Designing a minibinder for an ApaG domain protein

The target is an ApaG domain protein from Gammaproteobacteria, with the sequence: MPADMPLAIEVVTQYIEEQSEPSKGRYLFHYSLSLTNVSHHTLTLKRRNWQITDGNGEQMQVEGAGVVGETPTLVPGQTFRYTSSVVLATPLGSMTGYYTLEGDHGALKAAIPRFQLSVPGALH

The starting design is a minibinder of 66 residues: MPPLTREEAEEIARAYLRAHGITEDVEIEFIYSDVDSPDYELDIPMRYDPDNKRLVVEINRARRRR

Here is the predicted structure of the unmutated complex.
Amino acid sequence: MPADMPLAIEVVTQYIEEQSEPSKGRYLFHYSLSLTNVSHHTLTLKRRNWQITDGNGEQMQVEGAGVVGETPTLVPGQTFRYTSSVVLATPLGSMTGYYTLEGDHGALKAAIPRFQLSVPGALH
Amino acid sequence: MPPLTREEAEEIARAYLRAHGITEDVEIEFIYSDVDSPDYELDIPMRYDPDNKRLVVEINRARRRR
Repeated sequence: MPADMPLAIEVVTQYIEEQSEPSKGRYLFHYSLSLTNVSHHTLTLKRRNWQITDGNGEQMQVEGAGVVGETPTLVPGQTFRYTSSVVLATPLGSMTGYYTLEGDHGALKAAIPRFQLSVPGALH
Repeated sequence: MPPLTREEAEEIARAYLRAHGITEDVEIEFIYSDVDSPDYELDIPMRYDPDNKRLVVEINRARRRR
């Protein structure tokens, strides 16, 4: 039901070798999100909140209003997609977080399952 | 870390286009946002609008304040 899991969230990650500098501890990744409204209500994405953990265990936080300058409104069944870039100091890390949404009866949160960021060539 | 230069932001945008196989002419629009997060500069959201051939890139303005 919408109160328990209002968004279906899918994440695809990609290491961007050409914008990374491993000798300087700079590892750049893209992560692409697909957000589908699986509730029966109209939802408006209000905020994003990320916790980023690198391979050294360092935790970093990002919180912002909307995404890509928008607070998109999703009718039931609608999908919103975007990609973001993230830089880690290590070749491995993870991200988790949540979106804050406005629904028909007030604010909701949609948890983002933890996902990994990894340099595939280093790990094979 | 210092804020992204225009050159760095453009390279991030071009890498997005290459990674997604977008070879056509695309307009790149930079937008700026203010956030209170200590690590906001680590997250650069982008969205490709194929109907308008436009890639929107969000850049953190908070780092410019120092």

The site consists mainly of target strands and nearby loops. Binder strand 2 runs along target residues 81 to 85, and the loop before it lies over target I52, M60 and V62. Binder helix 1 faces target E18, Q19 and H30, while strands 1 and 3 reach the loop around target V68.

All structures and binding effects described here come from computation, not measurement. Each design is made from the best design so far and compared with it.

What happens with L42R, in the binder loop before strand 2? Computed binding stays about the same, and the mutation is not kept. Leucine packs against target I52 and M60, whereas arginine reaches only M60. The hydrocarbon stem of arginine may partly stand in for leucine on this nonpolar patch.

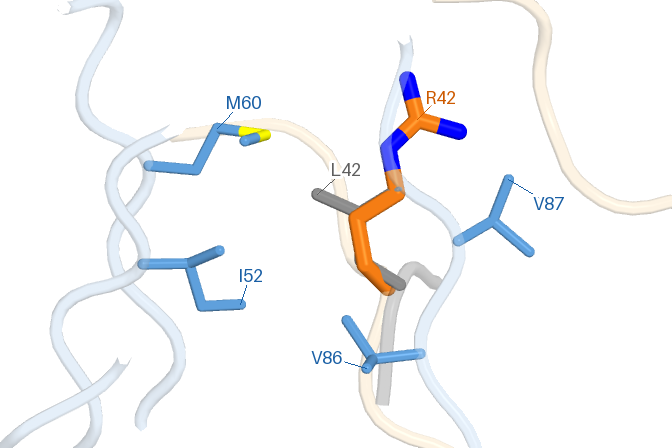
L42R near target I52, M60, V86 and V87, with the old side chain gray, the new one orange and target residues blue. Here and below, any dashes link polar atoms that lie close in one sampled model; only those that persist from model to model count as bonds in the text.

How does P45L, in binder strand 2, fare? The predicted effect is negative, so proline stays. It rests against target Y82, and with leucine the binder has no reliable placement. Both residues are nonpolar, which suggests that proline's compact ring or its restraint on the backbone matters here.

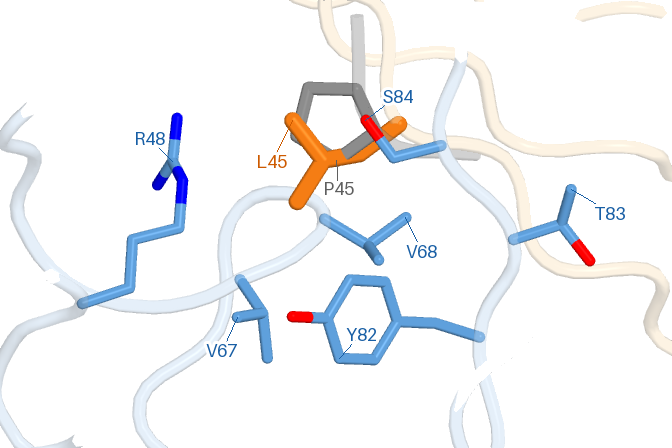
P45L with target R48, V68, Y82 and S84.

What about I44Q, one position earlier? Computed binding goes down, and the mutation is dropped. The backbone of binder I44 hydrogen-bonds to target S84 and to the backbone of S85. Glutamine could in principle do the same, yet the pose becomes uncertain. Isoleucine, which is branched near the backbone and favors strands, may hold this segment in shape for pairing.

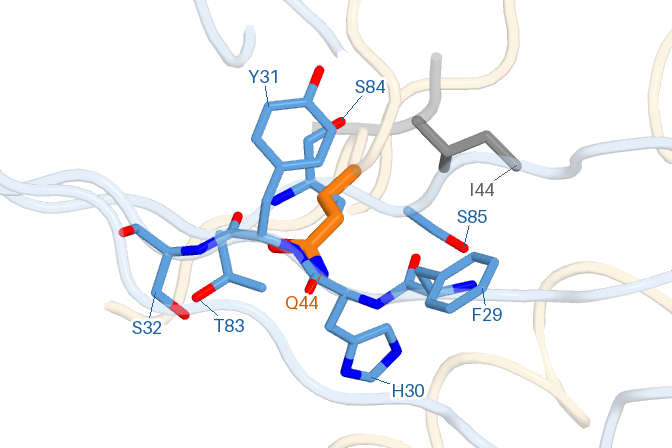
I44Q laid onto the earlier design's pose, near target Y31, S84 and S85.

What comes of combining A15M in helix 1 with V56I in strand 3? The pair is computed to be unfavorable and is left behind. Binder A15 packs against target Q19, and binder V56 only grazes target V68. With both enlarged, no dependable complex emerges. Crowding is plausible, but it cannot be assigned to either mutation.

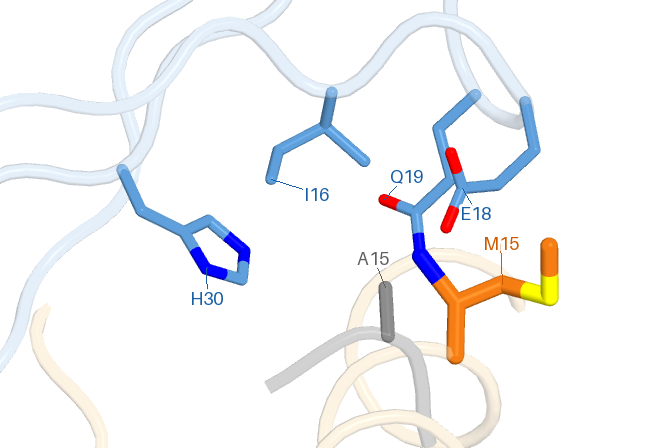
A15M beside target I16, E18, Q19 and H30.

How does the interface respond to R47Y in strand 2? The predicted effect is roughly neutral, and arginine is retained. Binder R47 packs against target V68, F80 and Y82 and hydrogen-bonds to the backbone of R81. Tyrosine keeps only V68 and F80. Elsewhere, binder I31 loses target V68 and binder V35 loses target G64. A large side chain covering this nonpolar patch seems to serve even without a positive charge.

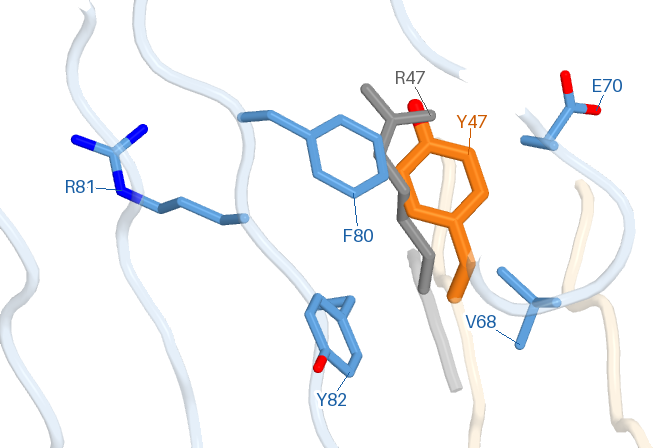
R47Y among target V68, F80, R81 and Y82.

What does E58L do in strand 3? The modelled interface deteriorates, so glutamate remains. Binder E58 forms a salt bridge with target R48, hydrogen-bonds to the backbone of V68 and packs against that residue. Leucine can offer packing but neither polar interaction, which may be why the binder's position becomes unclear.

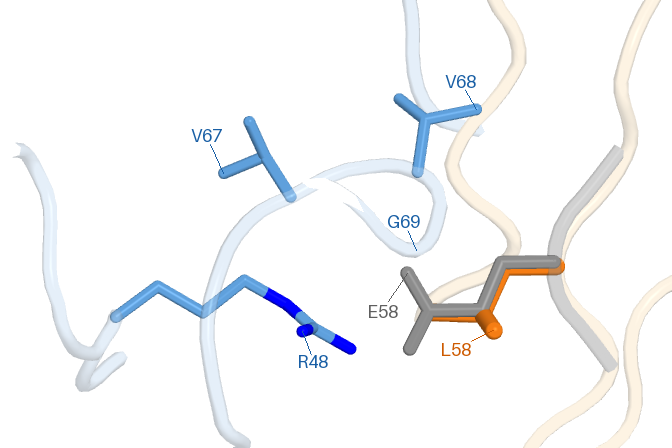
E58L near target R48, V67, V68 and G69.

And if R47E and E58Q are made together? Computed binding falls, and neither is kept. The design has no trustworthy pose. Glutamate puts a shorter, negative side chain by the patch of target V68, F80 and Y82, while glutamine removes the charge that pairs with target R48. Either change, or both, could be responsible.

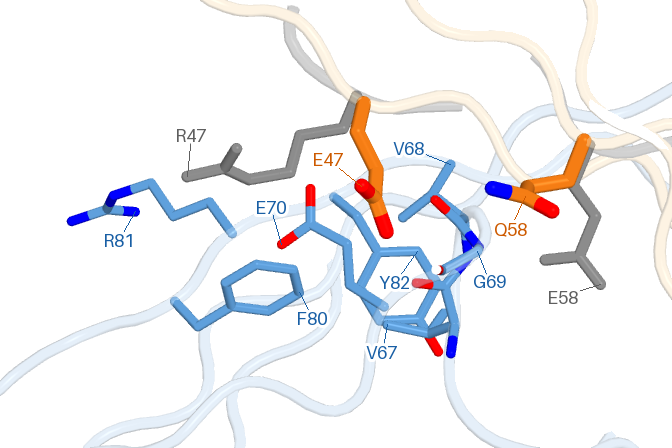
R47E and E58Q laid onto the earlier design's pose, near target V68, E70, F80 and Y82.

Where does I31V, in binder strand 1, lead? Computed binding is essentially unchanged, and isoleucine stays. Both side chains pack against target V68 and G69, so the extra carbon of isoleucine appears to add little.

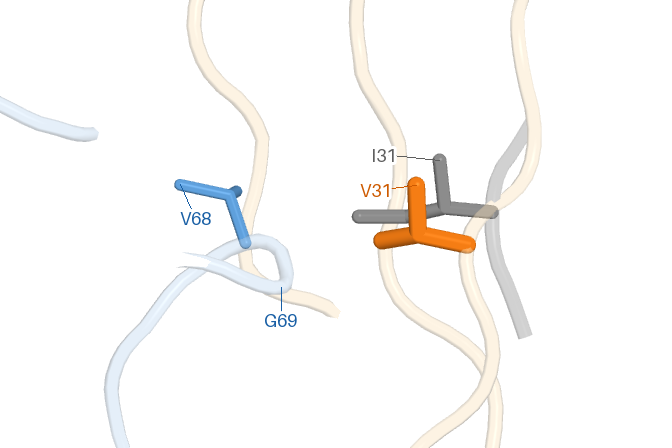
I31V next to target V68 and G69.

What is the effect of M46D in strand 2? It is computed to be unfavorable and is discarded. Binder M46 pairs backbone to backbone with target T83, and the aspartate design cannot be placed with confidence. Aspartate is a poor strand former and costly to bury, so it may disturb the pairing indirectly.

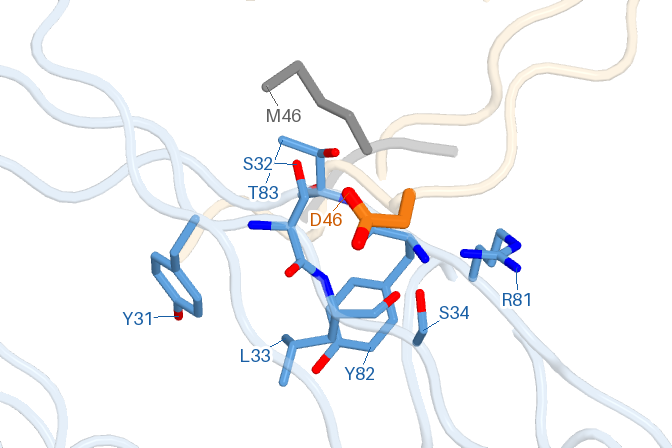
M46D laid onto the earlier design's pose, near target S32, Y82 and T83.

How do V56T and N60D, both in strand 3, work out? Computed binding goes up, and this becomes the best design so far. Binder T56 packs against target V68, which the similarly shaped valine only brushed. Binder position 60 has no steady target contact as either residue. Farther away, binder L42 gains a backbone hydrogen bond with the backbone of target V87. The binder may be seated a little differently, though neither mutation can be credited alone.

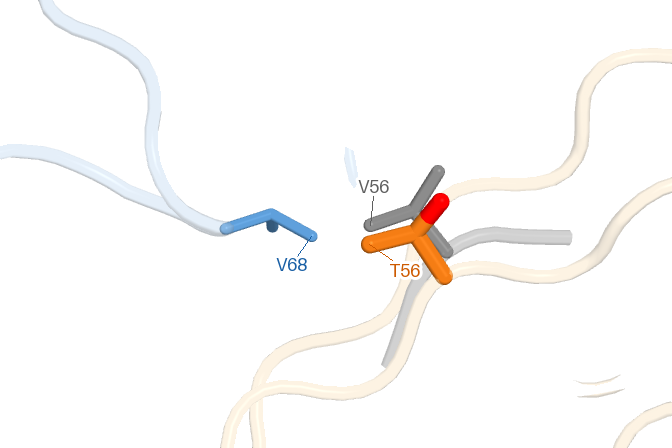
V56T beside target V68.

What follows from I44G in strand 2? The predicted effect is strongly negative, and the mutation is rejected. Isoleucine's backbone bonds to target S84 and S85 give way to an unresolved pose. Glycine is very flexible, and together with the glutamine result this suggests that the pairing needs a side chain that steadies the strand.

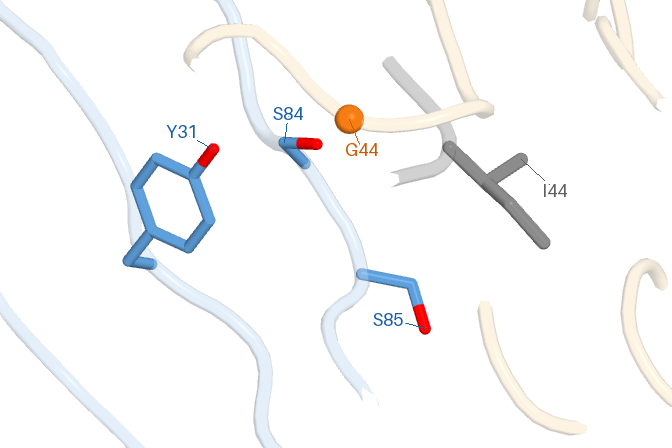
I44G laid onto the earlier design's pose, near target Y31, S84 and S85.

What about A19R in helix 1? The modelled interface deteriorates sharply, so alanine stays. Binder A19 makes only glancing contact with target Q14 and H30, yet arginine leaves the complex poorly defined. There may be too little room for a long, charged side chain where the helix meets the target.

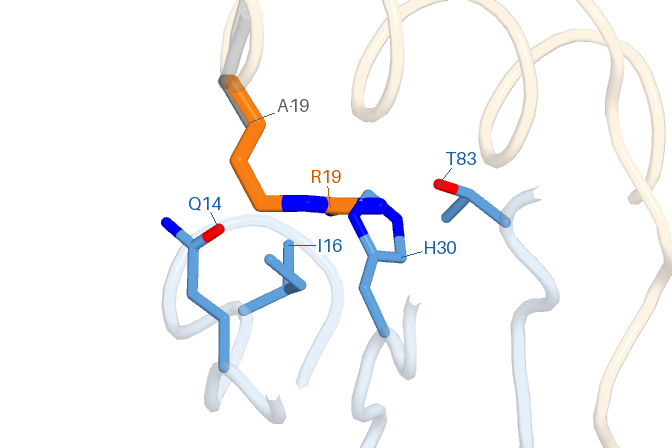
A19R laid onto the earlier design's pose, near target Q14, I16, H30 and T83.

How does A13G, in the same helix, turn out? It is computed to be favorable and is carried forward. Neither residue has a steady target contact. Binder I12 loses its packing against target L28, and binder D39 loses both target M60 and its hydrogen bond to the backbone of target Q61. The contacts do not explain the gain, and glycine usually destabilizes a helix.

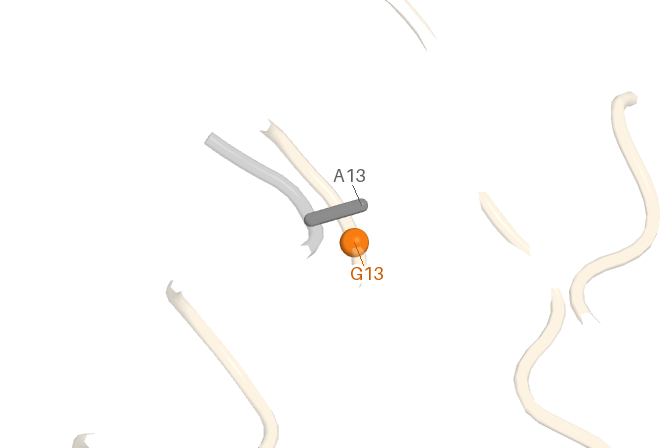
A13G, with no target residue close enough to be drawn.

What happens when F30I in strand 1 is joined by S37V in the binder loop? The modelled interface improves, and both enter the best design so far. Binder position 30 has no steady target contact before or after, while position 37 packs against target V62 either way. Binder I31 gains packing against target V68, perhaps because its new neighbor shifts the strand. This comparison alone cannot separate the two mutations.

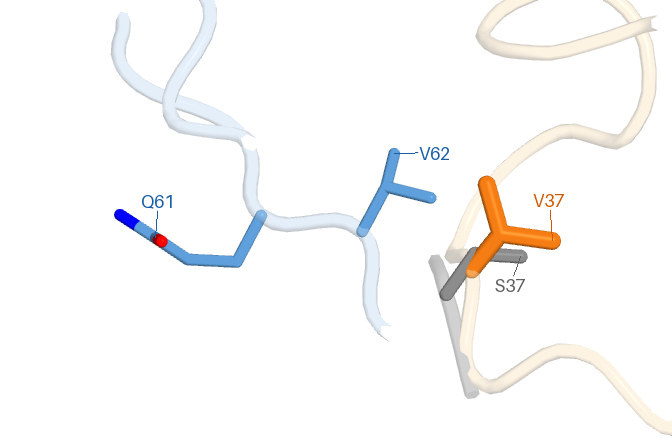
S37V near target Q61 and V62.

What does A19R do in this updated design? Computed binding drops steeply, and the mutation is again set aside. Here the backbone of binder A19 hydrogen-bonds to target Q14, and arginine yields no credible placement. The same result in two backgrounds supports the idea that this close approach needs a small residue.

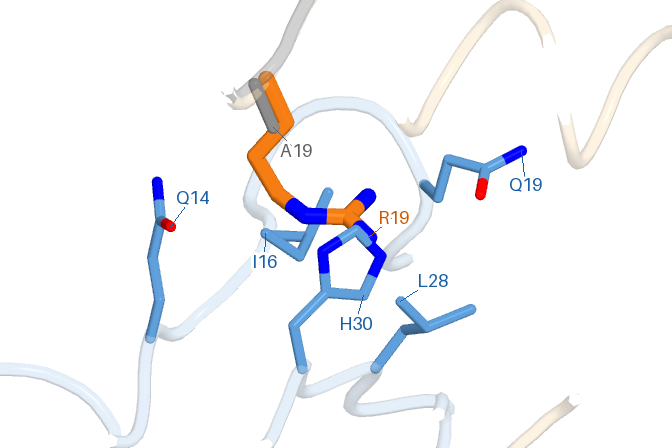
A19R laid onto the earlier design's pose, near target Q14, I16, Q19 and H30.

What does V37S, a return to the starting residue, bring? The predicted effect is positive, and serine is adopted. It packs against target V62 just as valine does. Nearby, binder P38 gains packing against target M60, binder L42 reaches target V62, and binder D43 adds a backbone bond to the backbone of target S85. Serine may let the loop settle more closely. Since F30I is now all that remains of the earlier pair, that mutation appears to be the source of the pair's gain.

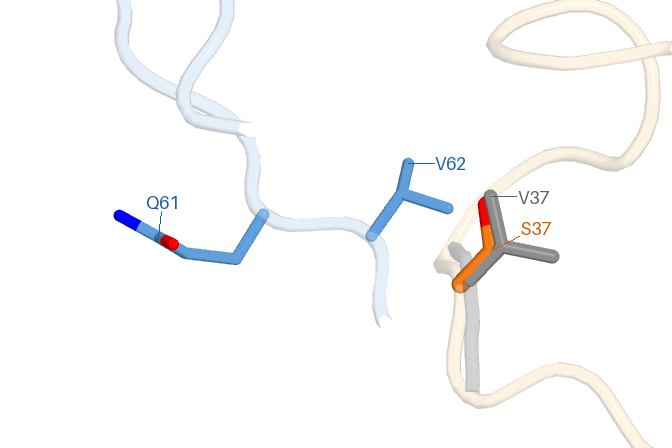
V37S near target Q61 and V62.

What is the result of P3A, in the binder's N-terminal loop? Computed binding hardly moves, and proline is left in place. Neither residue contacts the target steadily, which fits the lack of effect.

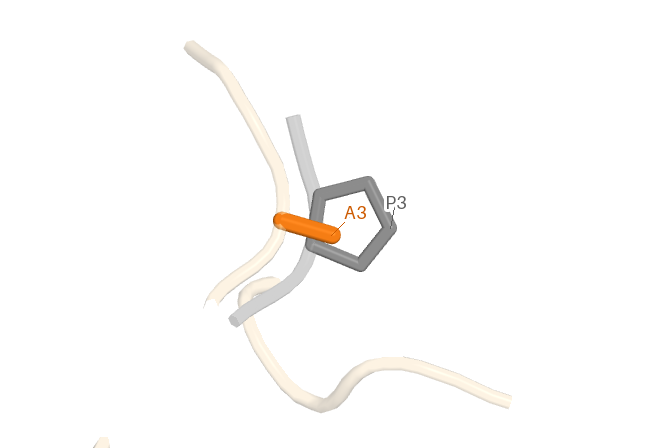
P3A, with no target residue near enough to be drawn.

How does I44G behave in the present background? It is computed to be strongly unfavorable and is not kept. Binder I44 still makes its backbone bonds to target S84 and S85, and with glycine the binding mode is once more uncertain. The added loop contacts apparently cannot make up for a flexible residue in this strand.

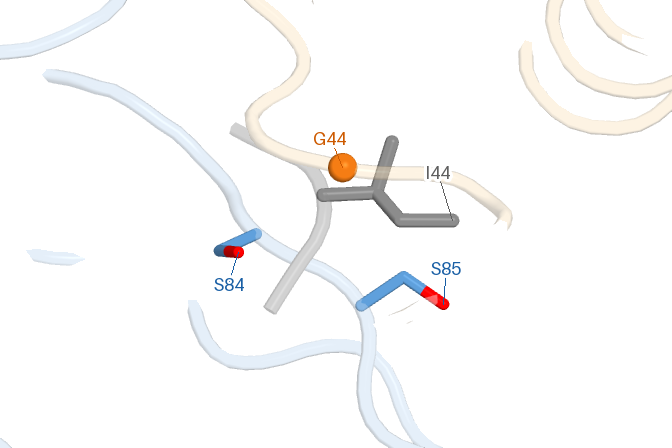
I44G laid onto the earlier design's pose, near target S84 and S85.

The best design overall is the one obtained with V37S. It differs from the start by A13G, F30I, V56T and N60D, has a confidently modelled interface and is far better in computed binding. Its sequence is: MPPLTREEAEEIGRAYLRAHGITEDVEIEIIYSDVDSPDYELDIPMRYDPDNKRLTVEIDRARRRR

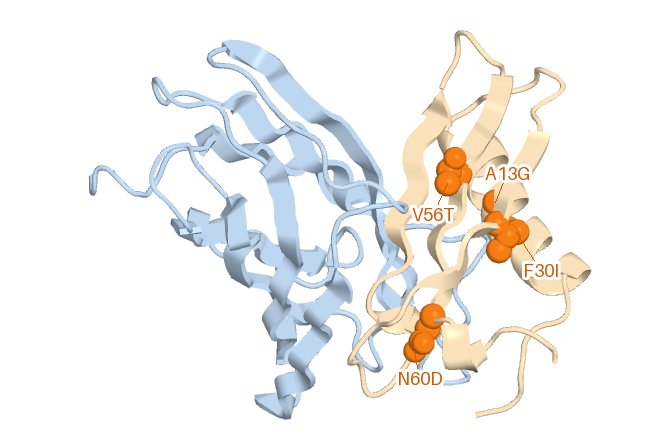
The whole final complex, with the target pale blue, the binder pale orange and side chains that differ from the start as orange spheres.

What does this target want from a binder? The predictions favor a well-supported strand paired with target T83 to S85. On the binder, that means strand-forming I44, nonpolar M46, and P45 against target Y82. Position 47 suits a large side chain, arginine or tyrosine, over target V68 and F80. Acidic D43 and E58 both pair with target R48, although only position 58 is probed by mutation.

Around that core, the models favor serine over valine at binder position 37, in a loop that covers target I52, M60 and V62. Target V68 is met by binder T56 and by a branched nonpolar residue at 31, and helix 1 approaches with alanines at 15 and 19. Binder G13, I30 and D60 belong to the favored sequence without steady target contacts, so any benefit from them is probably indirect.

The predictions argue against glycine or glutamine at binder position 44, leucine at 45 or 58, aspartate at 46 and arginine at 19. They also disfavor A15M with V56I and R47E with E58Q, each judged only as a pair.